Researcher: The target is chorismate lyase from Pseudoalteromonas, and the site is a patch of short helices and neighbouring loops. The binder is a 63-residue, three-helix minibinder.

Target sequence: MQKNPISLDYQWCGVNQLKERAPLWLHNRLVEQGSLTALLKSQCEHFKVQVLEEKLITPPENIAKLLGTGVNKSLCREVLLLCDDAPHVYAQSWITDEANELGLSNVGNKPLGERLFQESDWSRGELEVCHIQCAKSQEQLSELFCSPSEPFFARRSIFTNQNAKVLVCEIFNNGIE

Starting binder: NKEESERAQELVRESVEIQNAILSKKERREMDEEFQRLLPEEDTYVAAAEKLLALLKAKKAAQ

Modeller: Every structure and binding outcome here is a computed prediction, and none comes from an experiment. Each candidate edits the incumbent, the best design so far, and is compared with it.

Researcher: Do p.Ser5Leu and p.Tyr45Trp favour binding or disfavour it?

Modeller: They strongly disfavour it, in the prediction. Binder Ser5 only grazes target Gln33, but Tyr45, in helix 3, rests against target Val15, Asn16, Leu18, His27 and Val31 and hydrogen-bonds to His27. The candidate has no reliable placement. Tryptophan may fit that niche poorly, though either edit could be responsible.

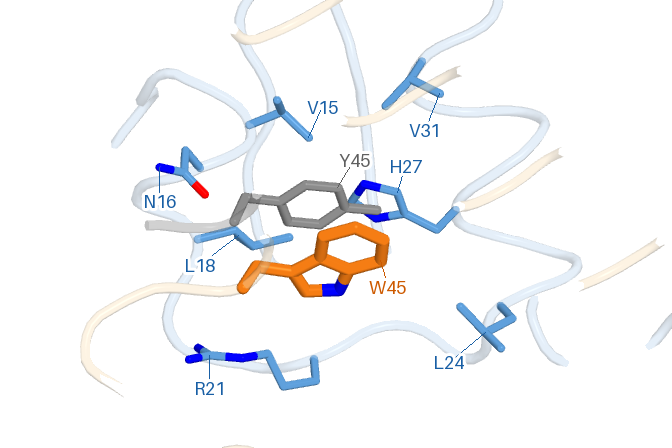
The p.Tyr45Trp edit, old side chain gray and new orange, with target residues including Val15, His27 and Val31 in blue. In every panel, a dashed line is a polar contact in that particular model; the description keeps to bonds found in a majority of the models.

Researcher: Is the variant with p.Ser15Met and p.Gln36Asp predicted to bind more strongly?

Modeller: No, it is predicted to bind far more weakly. Binder Ser15, in helix 1, brushes target Leu24, while Gln36, in helix 2, lies against target Arg21 and hydrogen-bonds to the Ala22 backbone. No dependable complex emerges to explain the loss.

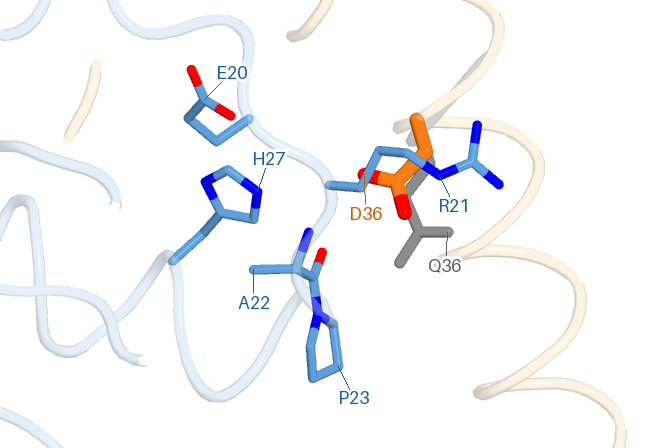
The p.Gln36Asp edit, overlaid on the incumbent's pose, near target Arg21 and Ala22.

Researcher: With p.Val12Phe and p.Val16Met, is binding tightened or loosened?

Modeller: Loosened, by the look of the prediction. In helix 1, binder Val12 meets target His27, Asn28 and Val31, and phenylalanine trades Asn28 for Leu24. Methionine keeps Val16's contacts with target Leu24 and Asn28. Binder Asn1 and Glu6 newly reach target Glu126 and Gln33, so the extra bulk may shift the helix.

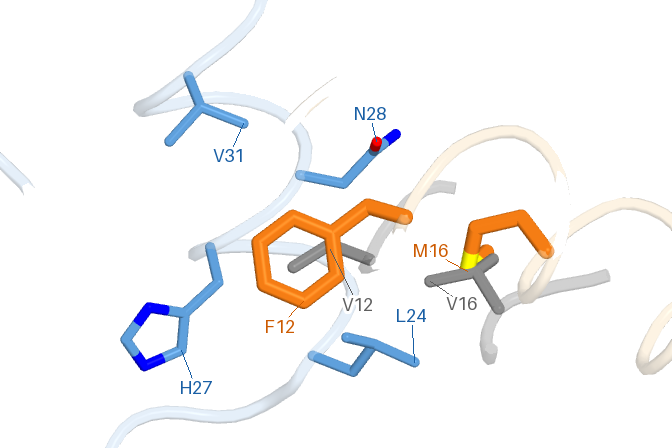
The p.Val12Phe and p.Val16Met edits with target Leu24, His27, Asn28 and Val31.

Researcher: Is the variant with p.Glu4Leu and p.Glu42Val a stronger binder?

Modeller: No, it's predicted to be much weaker. Binder Glu4, in helix 1, hydrogen-bonds to target Asn16, and Glu42, in a loop, skims target Lys19. A leucine side chain cannot make that bond, but with no trustworthy pose the cause stays open.

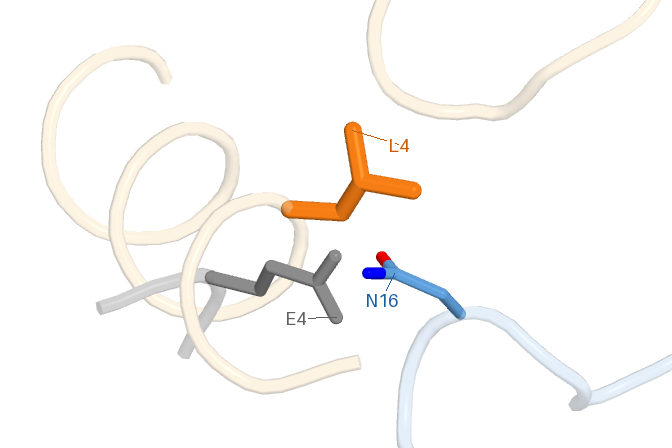
The p.Glu4Leu edit beside target Asn16.

Researcher: If the variant with p.Val12Tyr and p.Gln36Val were made, would it lose grip?

Modeller: Yes, its predicted grip would loosen greatly, and it finds no convincing position. Tyrosine may be too large where binder Val12 meets target His27, Asn28 and Val31, as phenylalanine may be. Valine also lacks the amide that binder Gln36 offers target Ala22.

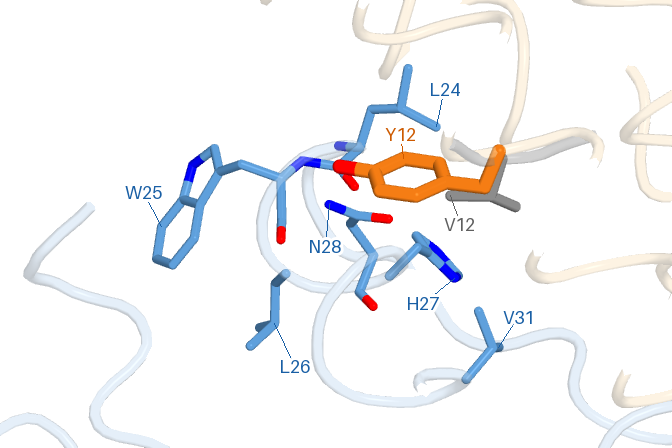
The p.Val12Tyr edit, overlaid on the incumbent's pose, near target His27, Asn28 and Val31.

Researcher: Is p.Ser5Glu with p.Gln9Ser an upgrade?

Modeller: Yes, a large predicted upgrade, and it becomes the incumbent. Both edits lie in helix 1. Where Ser5 hardly reaches the target, Glu5 lies against its Gln33, Glu126 and Leu127 and hydrogen-bonds to the Leu127 backbone. Binder Gln9 bonds to target Glu32, whereas Ser9 bonds to the Val31 backbone and nestles against Val31 and Gln33.

Binder Lys2 also gains a hydrogen bond to the target's Arg124 backbone, Val12 reaches target Leu24, and the Tyr45 backbone bonds to target Asn16. Perhaps serine lets the helix settle closer while glutamate anchors the loop, but their shares cannot be separated.

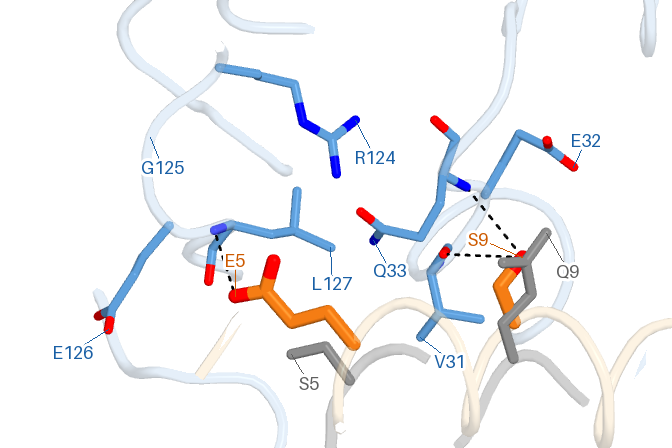
The p.Gln9Ser and p.Ser5Glu edits with target Val31, Gln33, Glu126 and Leu127.

Researcher: Do p.Glu6Lys and p.Gln19Glu favour binding or disfavour it?

Modeller: Neither, the prediction suggests, so the incumbent stays. In binder helix 1, position 6 only grazes target Gln33 with either charge. Glu19 leans on target Leu24 more than glutamine does, without evident benefit.

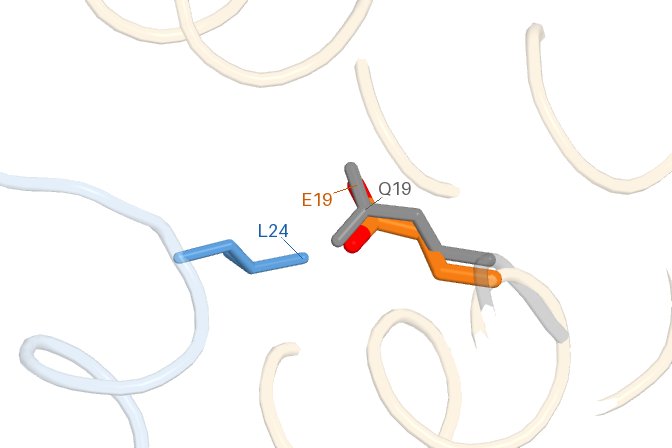
The p.Gln19Glu edit beside target Leu24.

Researcher: Is the variant with p.Glu6Lys and p.Val16Glu predicted to bind more strongly?

Modeller: No, it is expected to bind more weakly. Binder Lys6 remains peripheral. Glu16 keeps valine's contacts with target Leu24 and Asn28, adds Trp25 and hydrogen-bonds to Asn28. Binder Arg13 gains a salt bridge to target Glu32, and binder Leu39 and Glu42 engage target Lys19. The cost of partly burying a charge beside target Leu24 plausibly outweighs all this.

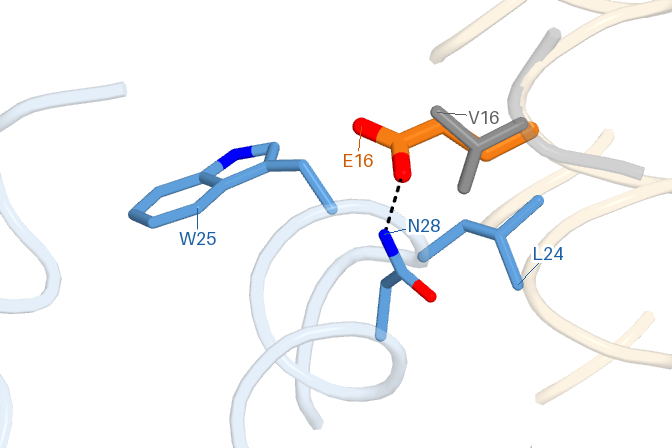
The p.Val16Glu edit with target Leu24, Trp25 and Asn28.

Researcher: With p.Ser9Asp and p.Phe35Tyr, is binding tightened or loosened?

Modeller: Sharply loosened, as modelled, with no settled pose. Aspartate puts a negative charge where binder Ser9 meets the target's Val31 backbone, near its Glu32. Tyrosine adds a hydroxyl where binder Phe35, in helix 2, covers target Leu24 and His27. Either could spoil the fit.

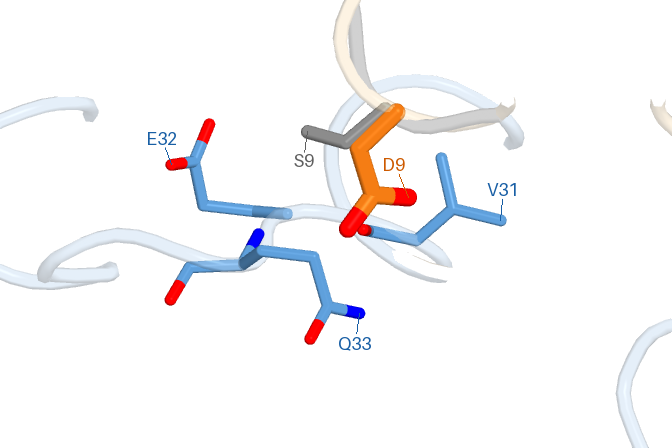
The p.Ser9Asp edit, overlaid on the incumbent's pose, near target Val31, Glu32 and Gln33.

Researcher: Is the variant with p.Val12Asn and p.Gln36Tyr a stronger binder?

Modeller: No, it's computed to be far weaker, and its placement is uncertain. Asparagine makes binder position 12 polar beside the target's hydrophobic Leu24 and Val31. Tyrosine replaces a glutamine that hydrogen-bonds to target Ala22 and His27 in the incumbent. Both changes may hurt.

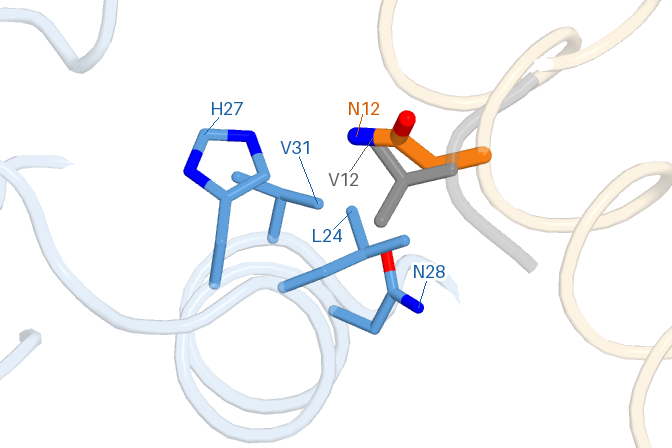
The p.Val12Asn edit with target Leu24, His27, Asn28 and Val31.

Researcher: If the variant with p.Asp32Lys and p.Gln36Tyr were made, would it lose grip?

Modeller: Yes, its modelled grip would loosen severely, leaving no credible pose. Binder Asp32, in helix 2, touches target Pro23 and hydrogen-bonds to the Leu24 backbone. Aspartate suits the exposed amides at a helix's start and lysine does not, but binder Tyr36 is again a suspect too.

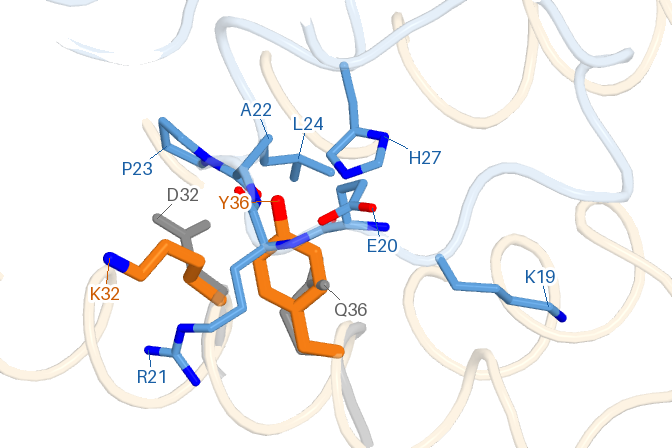
The p.Gln36Tyr and p.Asp32Lys edits, overlaid on the incumbent's pose, near target Arg21, Pro23 and Leu24.

Researcher: Is p.Ser9Arg with p.Arg13Glu an upgrade?

Modeller: No, a steep predicted downgrade, without a well-defined complex. Arginine may not fit binder Ser9's place against target Val31 and Gln33. Binder Arg13, a turn along helix 1, only brushes target Asn28, though glutamate there might repel target Glu32.

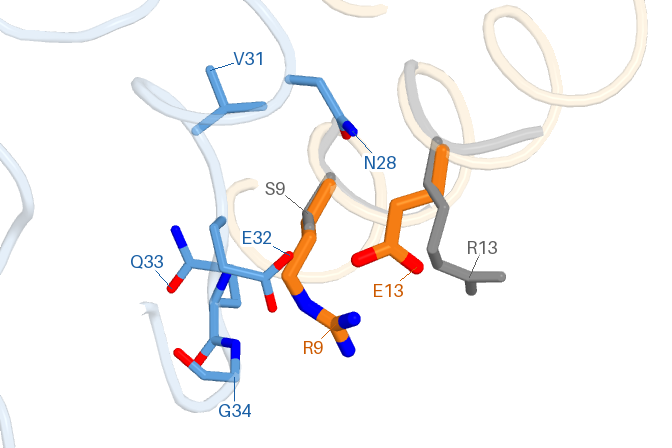
The p.Ser9Arg and p.Arg13Glu edits, overlaid on the incumbent's pose, near target Asn28, Val31, Glu32 and Gln33.

Researcher: Do p.Lys2Leu and p.Gln36Glu favour binding or disfavour it?

Modeller: Neither, it seems from the prediction, and they are not kept. Binder Leu2, early in helix 1, loses lysine's bond to the target's Arg124 backbone. Binder Glu36 exchanges hydrogen bonds to target Ala22 and His27 for a salt bridge with Arg21. Gain and losses may cancel.

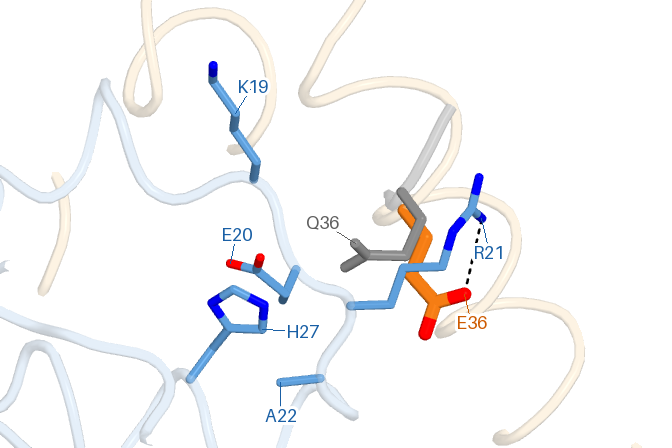
The p.Gln36Glu edit with target Arg21, Ala22 and His27.

Researcher: Is the variant with p.Val16Lys and p.Pro40Glu predicted to bind more strongly?

Modeller: No, predicted binding is much weaker, and no pose can be trusted. Binder Pro40, in helix 2, scarcely meets target Lys19. The likelier problem is another charge replacing binder Val16 against target Leu24, although the pairing leaves that unproven.

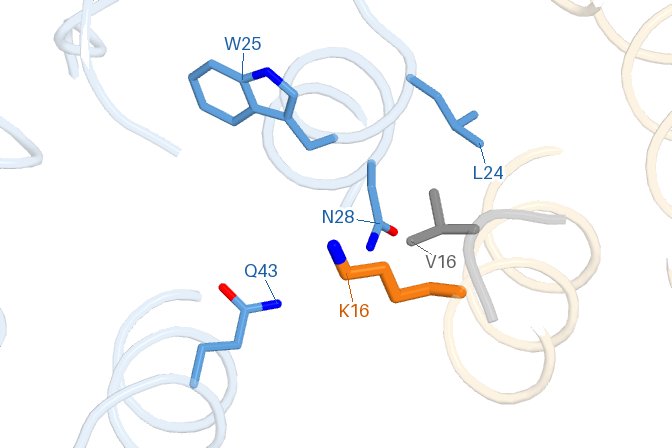
The p.Val16Lys edit with target Leu24, Trp25 and Asn28.

Researcher: With p.Glu6Arg and p.Glu33Asp, is binding tightened or loosened?

Modeller: Tightened, going by the prediction, and this candidate becomes the incumbent. Binder position 6 still just skims target Gln33. In helix 2, Glu33 has no lasting target contact, whereas Asp33 forms a salt bridge with target Arg21. Binder Gln36 also gains a bond to the target's Lys19 backbone. The bridge is a plausible reason, but neither edit is tested alone.

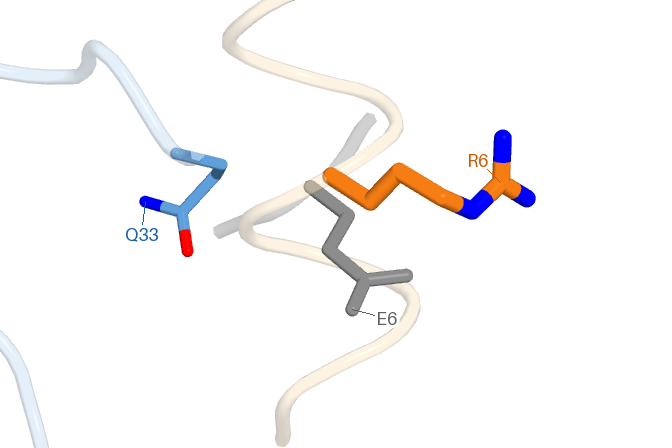
The p.Glu6Arg edit beside target Gln33.

Researcher: Is the variant with p.Gln36Ala and p.Pro40Gln a stronger binder?

Modeller: Yes, stronger as predicted, so both edits are kept. Binder Ala36 still rests on target Arg21 but gives up glutamine's hydrogen bond to the Lys19 backbone. Binder Gln40 now bonds to that backbone, where proline has no consistent contact. Replacing proline may also steady helix 2. Binder Lys2 loses a bond to the target's Gly125 backbone.

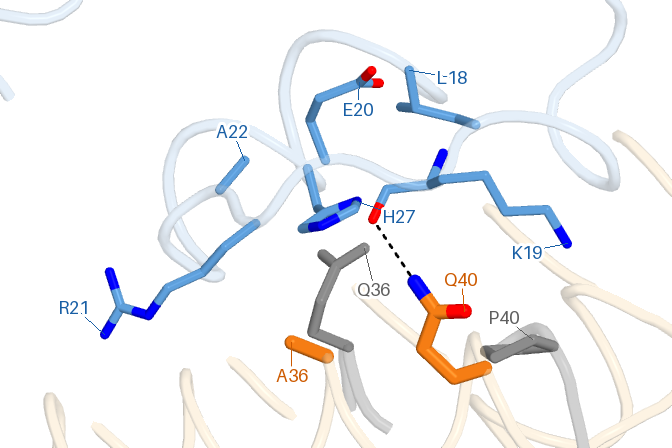
The p.Gln36Ala and p.Pro40Gln edits with target Lys19 and Arg21.

Researcher: Which design comes out best overall?

Modeller: This incumbent, which is predicted to bind far better than the start. It carries p.Ser5Glu, p.Glu6Arg, p.Gln9Ser, p.Glu33Asp, p.Gln36Ala and p.Pro40Gln.

Its sequence is: NKEEERRASELVRESVEIQNAILSKKERREMDDEFARLLQEEDTYVAAAEKLLALLKAKKAAQ

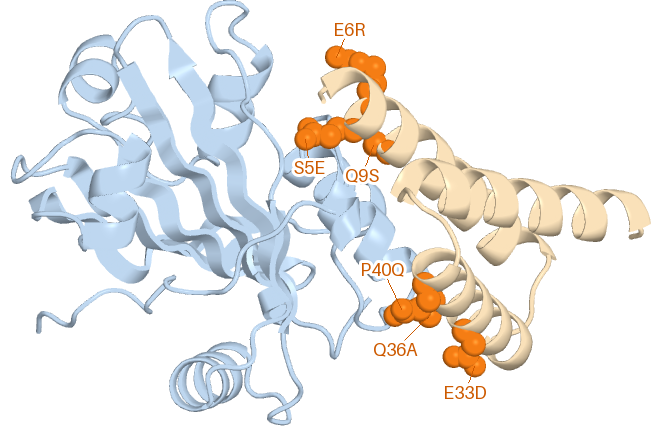
The whole final complex, target pale blue and binder pale orange, with side chains that differ from the start as orange spheres.

Researcher: What does this target want from a binder?

Modeller: The predictions favour a hydrophobic centre with a polar rim. Binder Val12, Val16, Phe35 and Leu52 gather around target Leu24, while binder Tyr45 covers target Val15, His27 and Val31 and hydrogen-bonds to His27.

At the rim, they favour side chains that bond to the target's backbone. From binder to target, these are Lys2 to Arg124, Glu5 to Leu127, a small Ser9 to Val31 and Gln33, Asp32 to Leu24, and Gln40 to Lys19. Target Arg21 takes an acidic partner in binder Asp33, with a compact Ala36 alongside.

They disfavour candidates with aromatic or polar residues at binder position 12, charge or extra length at 16, charge at 9, or aspartate, valine or tyrosine at 36. Candidates replacing binder Glu4, Asp32, Phe35 or Tyr45 also fare badly. Because every edit comes paired with another, each of these preferences remains an inference.